# Designing a minibinder for a GGDEF domain-containing protein

The target is a GGDEF domain-containing protein from Nitrosopumilaceae.

Target sequence, possibly one domain of the protein: MHLDVDDLTSKRKTSSPYEISSIIFELYSKMAKFFLERNSLTFFMGGDNFMVVSNDDAKNSVQNFIDIVKKDDKISLNCGIGNGNSGREAVKLATKSLDTIREIRDSGKEKPEVYELSC

Starting minibinder: SLKGEKELRALVKKLGLNPDEVVASVKEQAAEMAKFLKDNGLADISEDEVFSKIAEALVENSSGDTDPFSFINKSGGVIPDVLLDIMDN

Predicted starting complex, target first:
């Protein structure tokens, strides 16, 4: 899975760099704990981007994580899911899925929070 | 000490970061990565070997850095790249 923070650019305009970094660091910690309990590894990719190397159990729980973070921290997340024959192919598909969410948003349509592609 | 640990500690200290904290973090991630790989039948690799791969990759990719922020940003790509290399081989 590849996740990014929705509306981070808006928060950067109204918050100091130290506040943004603190928000991202706390989010990373929560994400890592949530997915570790689900046999998944979470990586900080820089900026507001995260990657979770996951199984089907963690994949099925990602909407719950998104909902928790939205309720508790007022942070909206997007998640692109990729299923591939290799780890690198899965990452490429996950990134493409996230780009698809962004394309739907940019077209002015109602975007999903989670999108999935498989090879 | 583990292979690559001395070099990682030297790099981290030069950047002004705490070597003990960085090494502990990398060891924890290596343990989690090794467990993930074994539990999912992807590889049978020891924590110590995973740590050495991560440490060597971090040193290689950050040896020219002069600021700790650049190191932290690069580590976000280096560590998962080690995992993906293990999974694909």
């Amino acid at each position: 899975m590849h996740l990014d923070v929705d509306d981070l650019t808006s928060k950067r305009k109204t918050s100091s760099p130290y506040e943004i970094s603190s928000i991202i660091f706390e989010l990373y910690s929560k994400m890592a704990k949530f997915f570790l309990e689900r046999n998944s590894l979470t990586f900080f990719m820089g900026g507001d981007n995260f990657m979770v190397v996951s199984n089907d159990d963690a994949k099925n729980s990602v909407q719950n994580f998104i909902d928790i973070v939205k309720k508790d921290d007022k942070i909206s997340l997007n998640c692109g899911i990729g299923n591939g024959n290799s780890g690198r192919e899965a990452v490429k598909l996950a990134t493409k899925s996230l780009d698809t969410i962004r394309e739907i948003r940019d077209s002015g349509k109602e975007k999903p929070e989670v999108y999935e592609l498989s090879c | 000490s583990l292979k690559g640990e001395k070099e990682l500690r030297a790099l981290v200290k030069k950047l002004g970061l705490n070597p003990d904290e960085v090494v502990a973090s990398v060891k924890e991630q290596a343990a989690e990565m090794a467990k993930f790989l074994k539990d999912n039948g992807l590889a049978d690799i020891s924590e110590d070997e995973v740590f050495s791969k991560i440490a060597e990759a971090l040193v290689e990719n950050s040896s020219g850095d002069t600021d700790p922020f650049s190191f932290i940003n690069k580590s976000g790509g280096v560590i998962p790249d080690v995992l993906l290399d293990i999974m694909d081989n």

All structures and binding effects here are computational predictions, with no experimental measurements behind them.

## 1. M87N/D88N

In the binder's helix 4, M87 packs against target V53, while D88 hydrogen-bonds to the backbone of target G87 and forms a salt bridge with target R88. Should M87N/D88N be avoided?

Result: Yes, predicted binding drops. The mutant has no reliable placement on the target. Losing a hydrophobic side chain or a negative charge could each be responsible.

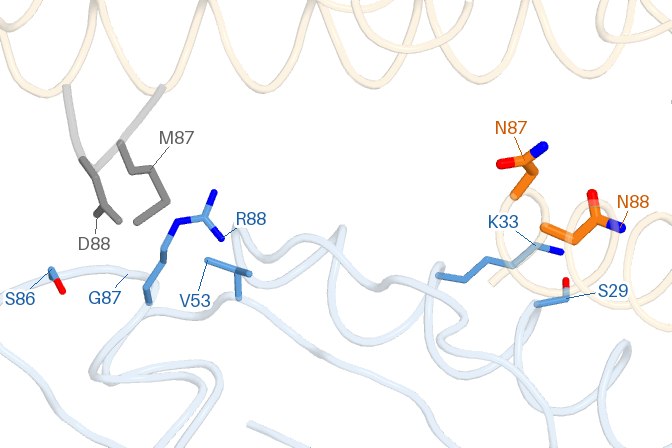
M87N/D88N overlaid on the earlier pose near target V53, G87 and R88, with old side chains gray, new ones orange and target residues blue. The close-ups each come from a single predicted structure, whose polar contacts are dashed; some don't hold up in repeat predictions, and the text doesn't count them.

## 2. I79R/D88T

Binder I79, also in helix 4, rests on target F43, and binder D88 pairs with target G87 and R88. Should we expect I79R/D88T to boost binding?

Result: No, expect a decline. The model cannot dock this mutant with confidence. Arginine brings charge to a hydrophobic contact and threonine cannot form a salt bridge, so either change may be at fault.

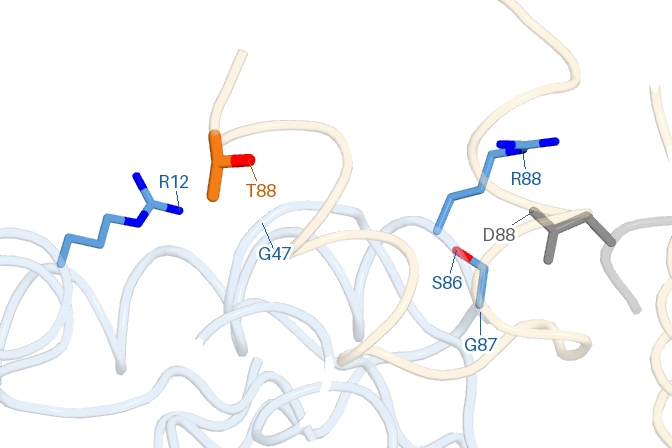
D88T overlaid on the earlier pose near target S86, G87 and R88.

## 3. F36W

Binder F36, in helix 2, lies against target N39, L41 and V53. What is the expected effect of F36W?

Result: It is expected to enhance binding, and the mutant becomes the best design so far. Tryptophan keeps those contacts, reaches target S54 and hydrogen-bonds to the backbone of target N39. Its larger ring, with an NH donor, seems to suit this partly polar patch.

Elsewhere, binder N40 gains a hydrogen bond to target N39, binder D88 gains one to the backbone of target R88, and binder P80 meets target M45. Binder L83 loses its packing on target L41.

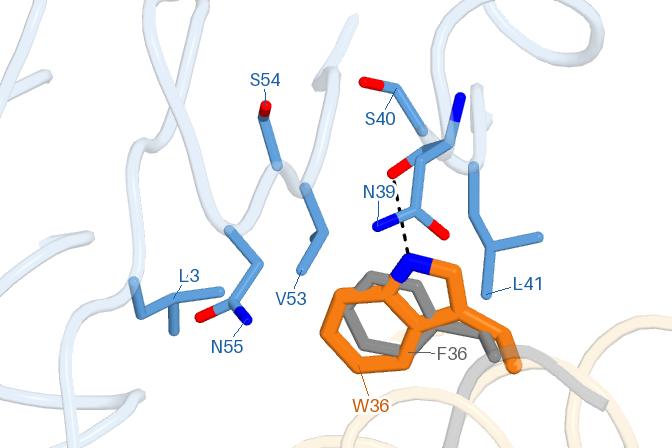
F36W beside target N39, L41, V53 and S54.

## 4. N40Q

Binder N40, a turn further along helix 2, hydrogen-bonds to target N39 and N55. Compared with the best design so far, does N40Q improve binding?

Result: No, predicted binding declines. Glutamine bonds to and packs against target N55 but loses target N39, and binder W36 also stops packing on that residue. The shorter asparagine probably spaces its amide better for bridging both partners.

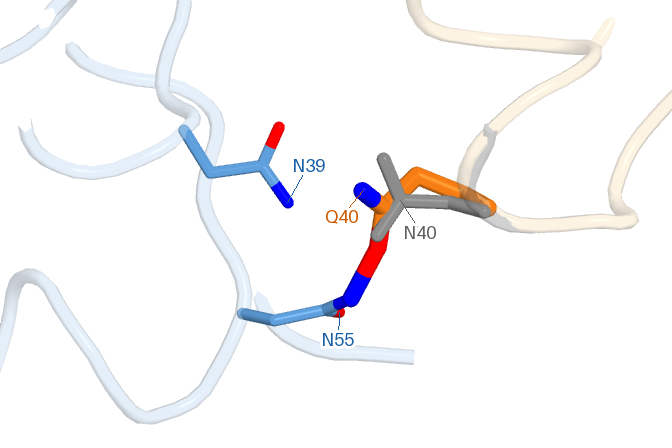
N40Q with target N39 and N55.

## 5. L42H/D88F

Binder L42 sits in a loop without a lasting target contact. Binder D88 now packs on target S86 and hydrogen-bonds to the backbone of target G87 and R88. What does L42H/D88F do to affinity?

Result: It greatly reduces predicted affinity, and no dependable bound structure emerges. Phenylalanine's bulky ring cannot replace aspartate as an acceptor for backbone NH groups. That is a plausible cause, although histidine could also disturb the binder's loop.

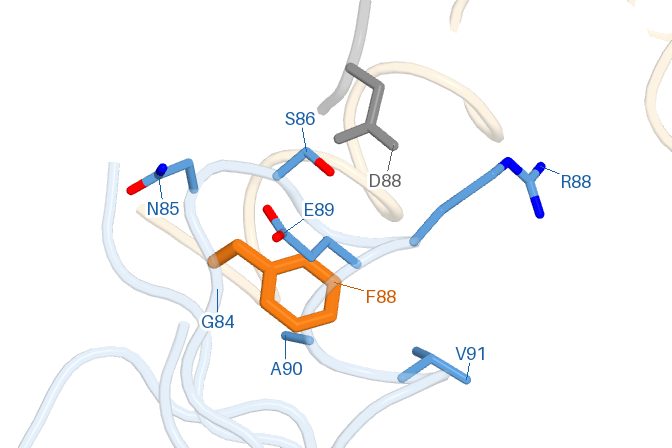
D88F overlaid on the earlier pose near target S86 and R88.

## 6. G77A

Binder G77, in helix 4, only grazes target M45. Should G77A be avoided?

Result: Not necessarily; it is predicted to be about neutral, and glycine stays. Alanine touches target M45 just as lightly, suggesting that a methyl group fits here but adds little.

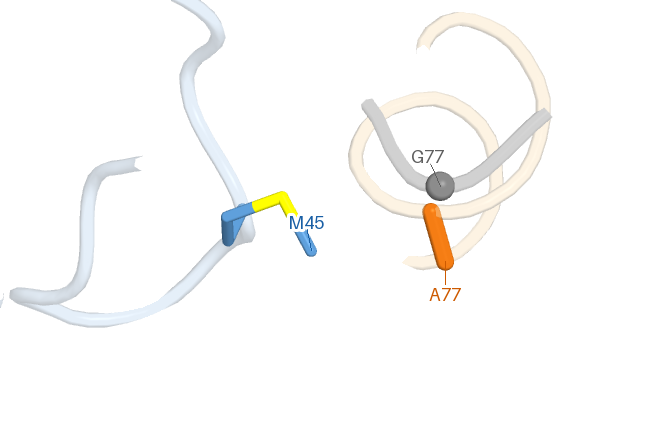
G77A next to target M45.

## 7. D81P

Binder D81, in helix 4, holds target R88 through a salt bridge and a backbone hydrogen bond. Should we expect D81P to boost binding?

Result: No, expect a steep decline. The mutant's position on the target becomes uncertain. Proline removes the negative charge and may also distort the helix, so even this single change has two possible explanations.

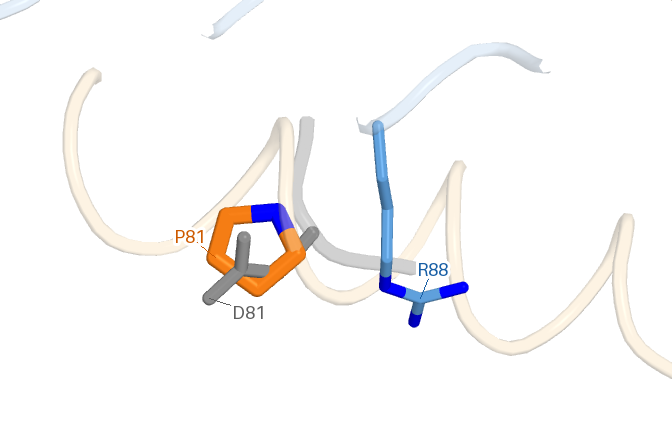
D81P beside target R88.

## 8. W36V/L84K

Binder W36 covers target N39, L41, V53 and S54, and hydrogen-bonds to the backbone of the first. Binder L84, in helix 4, nestles against target G87, R88 and V91. What is the expected effect of W36V/L84K?

Result: It is expected to diminish binding sharply, leaving no convincing complex. Valine offers much less surface than tryptophan, while lysine puts a positive charge beside the target's arginine. Both helices may lose their grip.

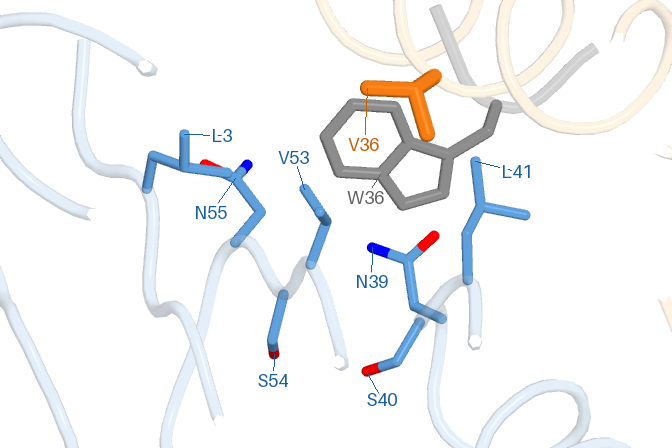
W36V overlaid on the earlier pose near target N39, L41, V53 and S54.

## 9. E32M/D88Y

Binder E32, in helix 2, brushes target L41, and binder D88 bonds to the backbone of target G87 and R88. Does E32M/D88Y improve on the best design so far?

Result: No, predicted binding is far weaker, and the model finds no trustworthy arrangement. As in mutant 5, a large ring replaces a compact hydrogen-bond acceptor. This casts suspicion on D88Y, though the effect of E32M cannot be separated.

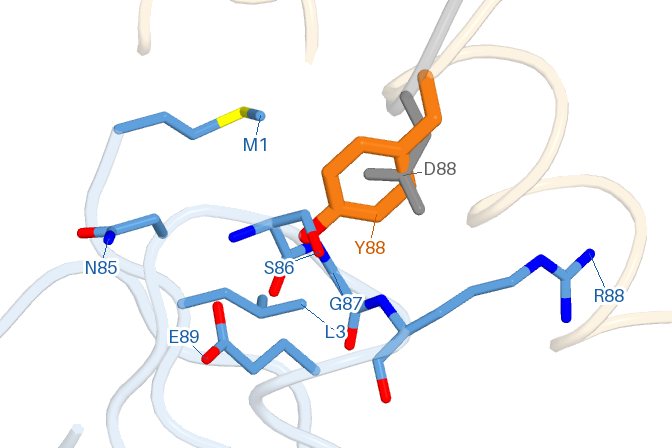
D88Y overlaid on the earlier pose near target S86, G87 and R88.

## 10. L83I/M87F

Binder L83, in helix 4, packs against target F43 and V53. Binder M87 now only skims target M1, V53 and G87. What does L83I/M87F do to affinity?

Result: It reduces predicted affinity substantially, and the binding mode is unresolved. Both changes preserve hydrophobicity, so shape may be the problem: isoleucine branches closer to the backbone than leucine, and phenylalanine is bulkier and stiffer than methionine.

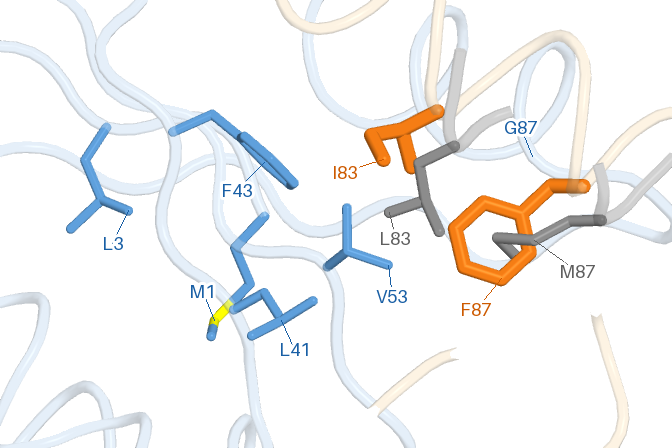
L83I/M87F near target L41, F43, V53 and G87.

## 11. W36T

Binder W36 spans target N39, L41, V53 and S54, with a hydrogen bond to the backbone of target N39. Should W36T be avoided?

Result: Yes, predicted binding drops heavily, and this change alone leaves the docking in doubt. Threonine can donate a hydrogen bond, but it is probably too small and polar to stand in for the ring's broad packing.

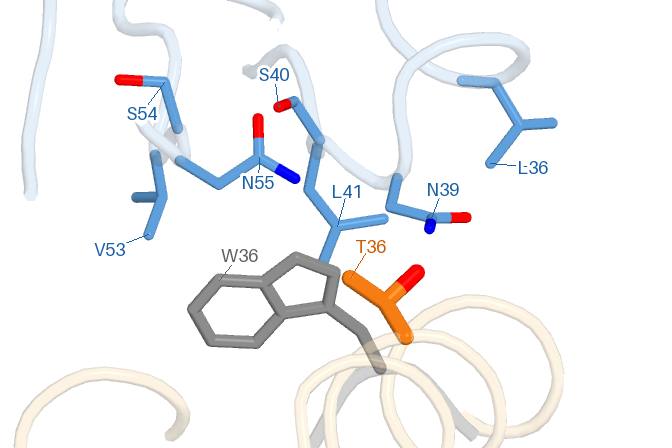
W36T near target N39, L41, V53 and S54.

## 12. E32Q/P80L

Binder E32 makes glancing contact with target L41, while binder P80, in helix 4, sits on target F43, M45 and M51. Should we expect E32Q/P80L to boost binding?

Result: Yes, a large boost is predicted, making this the best design so far. Binder Q32 lightly touches target L36 and L41, and binder L80 keeps proline's partners. New packing joins binder W36 to target N55, binder I72 to target F25, and binder N73 to target G46.

Leucine may fill the hydrophobic patch better and let the helix settle, while glutamine removes a charge near the target's leucines. The credit belongs to the pair.

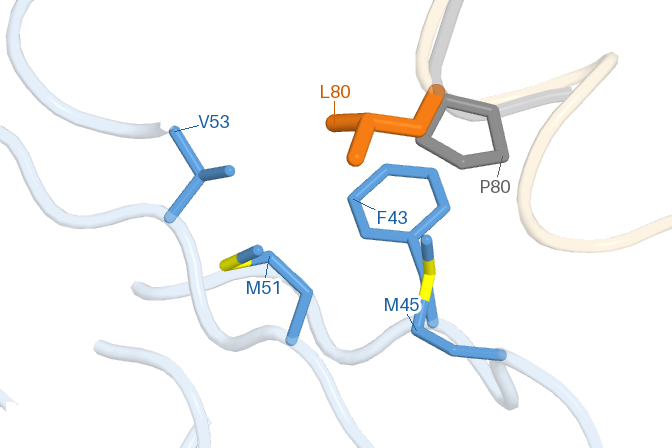
P80L against target F43, M45 and M51.

## 13. I72V/M87Q

Binder I72, in helix 4, leans on target F25 and F44, while binder M87 has only a faint contact with target G87. What is the expected effect of I72V/M87Q?

Result: It is expected to diminish binding. Valine keeps target F25 but loses target F44, and glutamine still just grazes target G87. The shorter reach of valine is the visible difference, although M87Q may contribute.

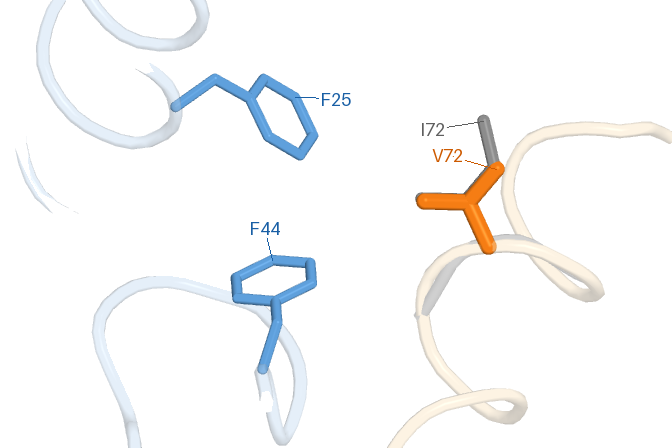
I72V with target F25 and F44.

## 14. M33F/I79V

Binder M33, in helix 2, now lightly touches target L41 and F43, and binder I79 packs on target F43. Does M33F/I79V improve on the best design so far?

Result: No, predicted binding declines. Phenylalanine packs on both target L41 and F43, and valine retains its partner. Binder M87 and D88 gain packing on target G87 and S86, respectively, but binder L83 loses target V53. The ring might displace helix 4, or valine might fill its space less well; the contacts do not settle it.

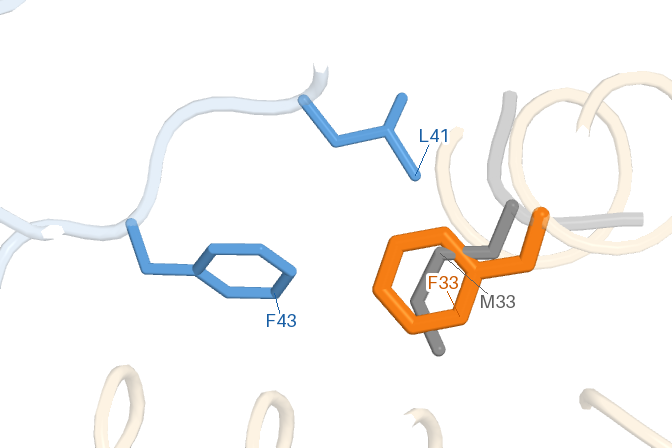
M33F against target L41 and F43.

## 15. Q32E/I72T

Binder Q32 brushes target L36 and L41, and binder I72 rests against target F25 and F44. What does Q32E/I72T do to affinity?

Result: It reduces predicted affinity. Glutamate keeps the same light contacts, but threonine loses target F25 and scarcely reaches target F44. Binder L83 also loses packing on target L41. Together with mutant 13, this suggests that the aromatic pair prefers isoleucine's larger hydrophobic surface, though the restored charge at binder position 32 could also matter.

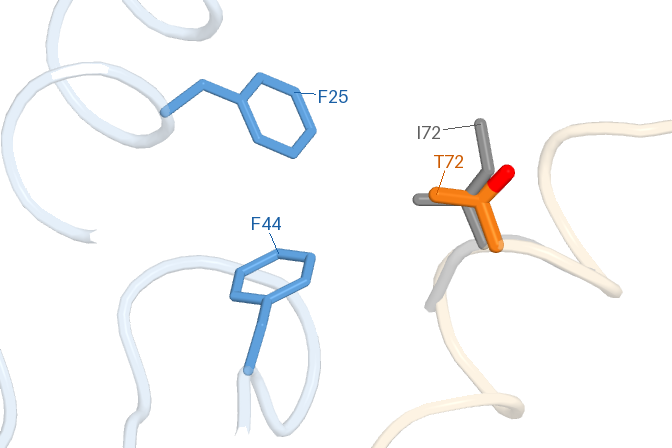
I72T near target F25 and F44.

## 16. W36V

Binder W36 now packs on target N39, L41, V53, S54 and N55, hydrogen-bonding to both the backbone and side chain of target N39. Should W36V alone be avoided?

Result: Yes, predicted binding drops. Valine retains only its packing on target N39 and L41. Binder N40 loses target N55 and trades its side-chain bond with target N39 for a backbone one, while binder M87 gains packing on target V53. Tryptophan apparently both covers the patch and supports its neighbour's hydrogen bonds.

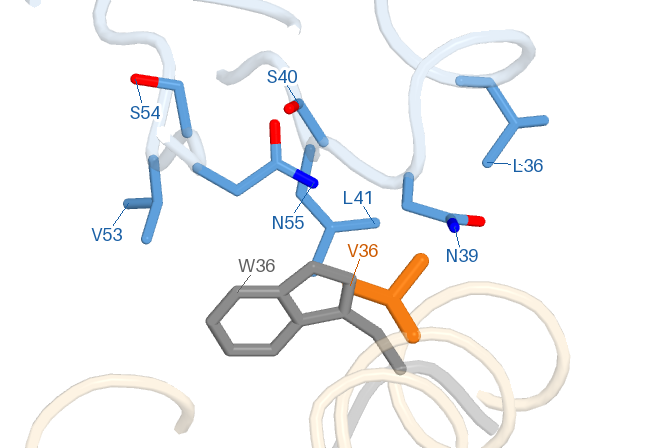
W36V near target N39, L41, V53, S54 and N55.

## 17. E7D

Binder E7, in helix 1, makes no persistent contact with the target. Should we expect E7D to boost binding?

Result: Yes, a boost is predicted, and this mutant becomes the best design so far. Aspartate keeps the negative charge and likewise has no steady target partner, so the contacts do not explain the gain.

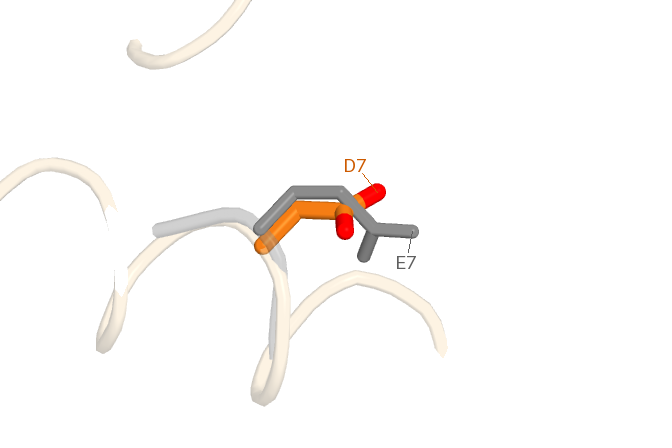
E7D, with no target residue close enough to be drawn.

## The best design and what the target favors

The best design overall carries E7D/E32Q/F36W/P80L. Its interface is confidently modelled, and it is predicted to bind far better than the starting design.

Final sequence: SLKGEKDLRALVKKLGLNPDEVVASVKEQAAQMAKWLKDNGLADISEDEVFSKIAEALVENSSGDTDPFSFINKSGGVILDVLLDIMDN

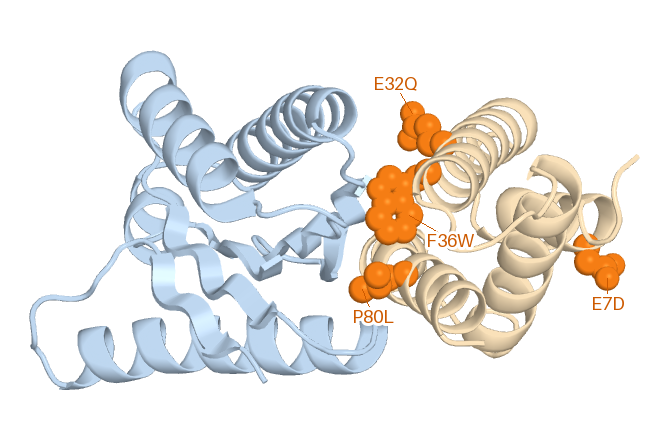
The whole final complex, with the target pale blue, the binder pale orange and side chains that differ from the start as orange spheres.

In binder helix 2, the predictions favor tryptophan at 36, covering target L41 and V53 while bonding to target N39. Asparagine at binder position 40 bridges target N39 and N55. Single changes support both choices. Binder Q32 packs on target L36, but its benefit is not separated from that of P80L.

In helix 4, they favor aliphatic side chains on the target's hydrophobic surface. Binder I72 meets target F25, binder I79, L80 and L83 surround target F43, and binder L84 reaches target V91. Binder N73 adds packing on target G46. Around target R88, they favor aspartates: binder D81 and D85 form salt bridges, while binder D88 bonds to the target backbone. Binder N73 and D85 are never varied, so their roles rest on contacts alone.

The clearest changes to avoid in the binder are valine or threonine at 36, glutamine at 40 and proline at 81. Paired changes also argue, less directly, against shrinking I72, putting positive charge at 79 or 84, reshaping L83 and M87, or replacing D88, especially with an aromatic ring.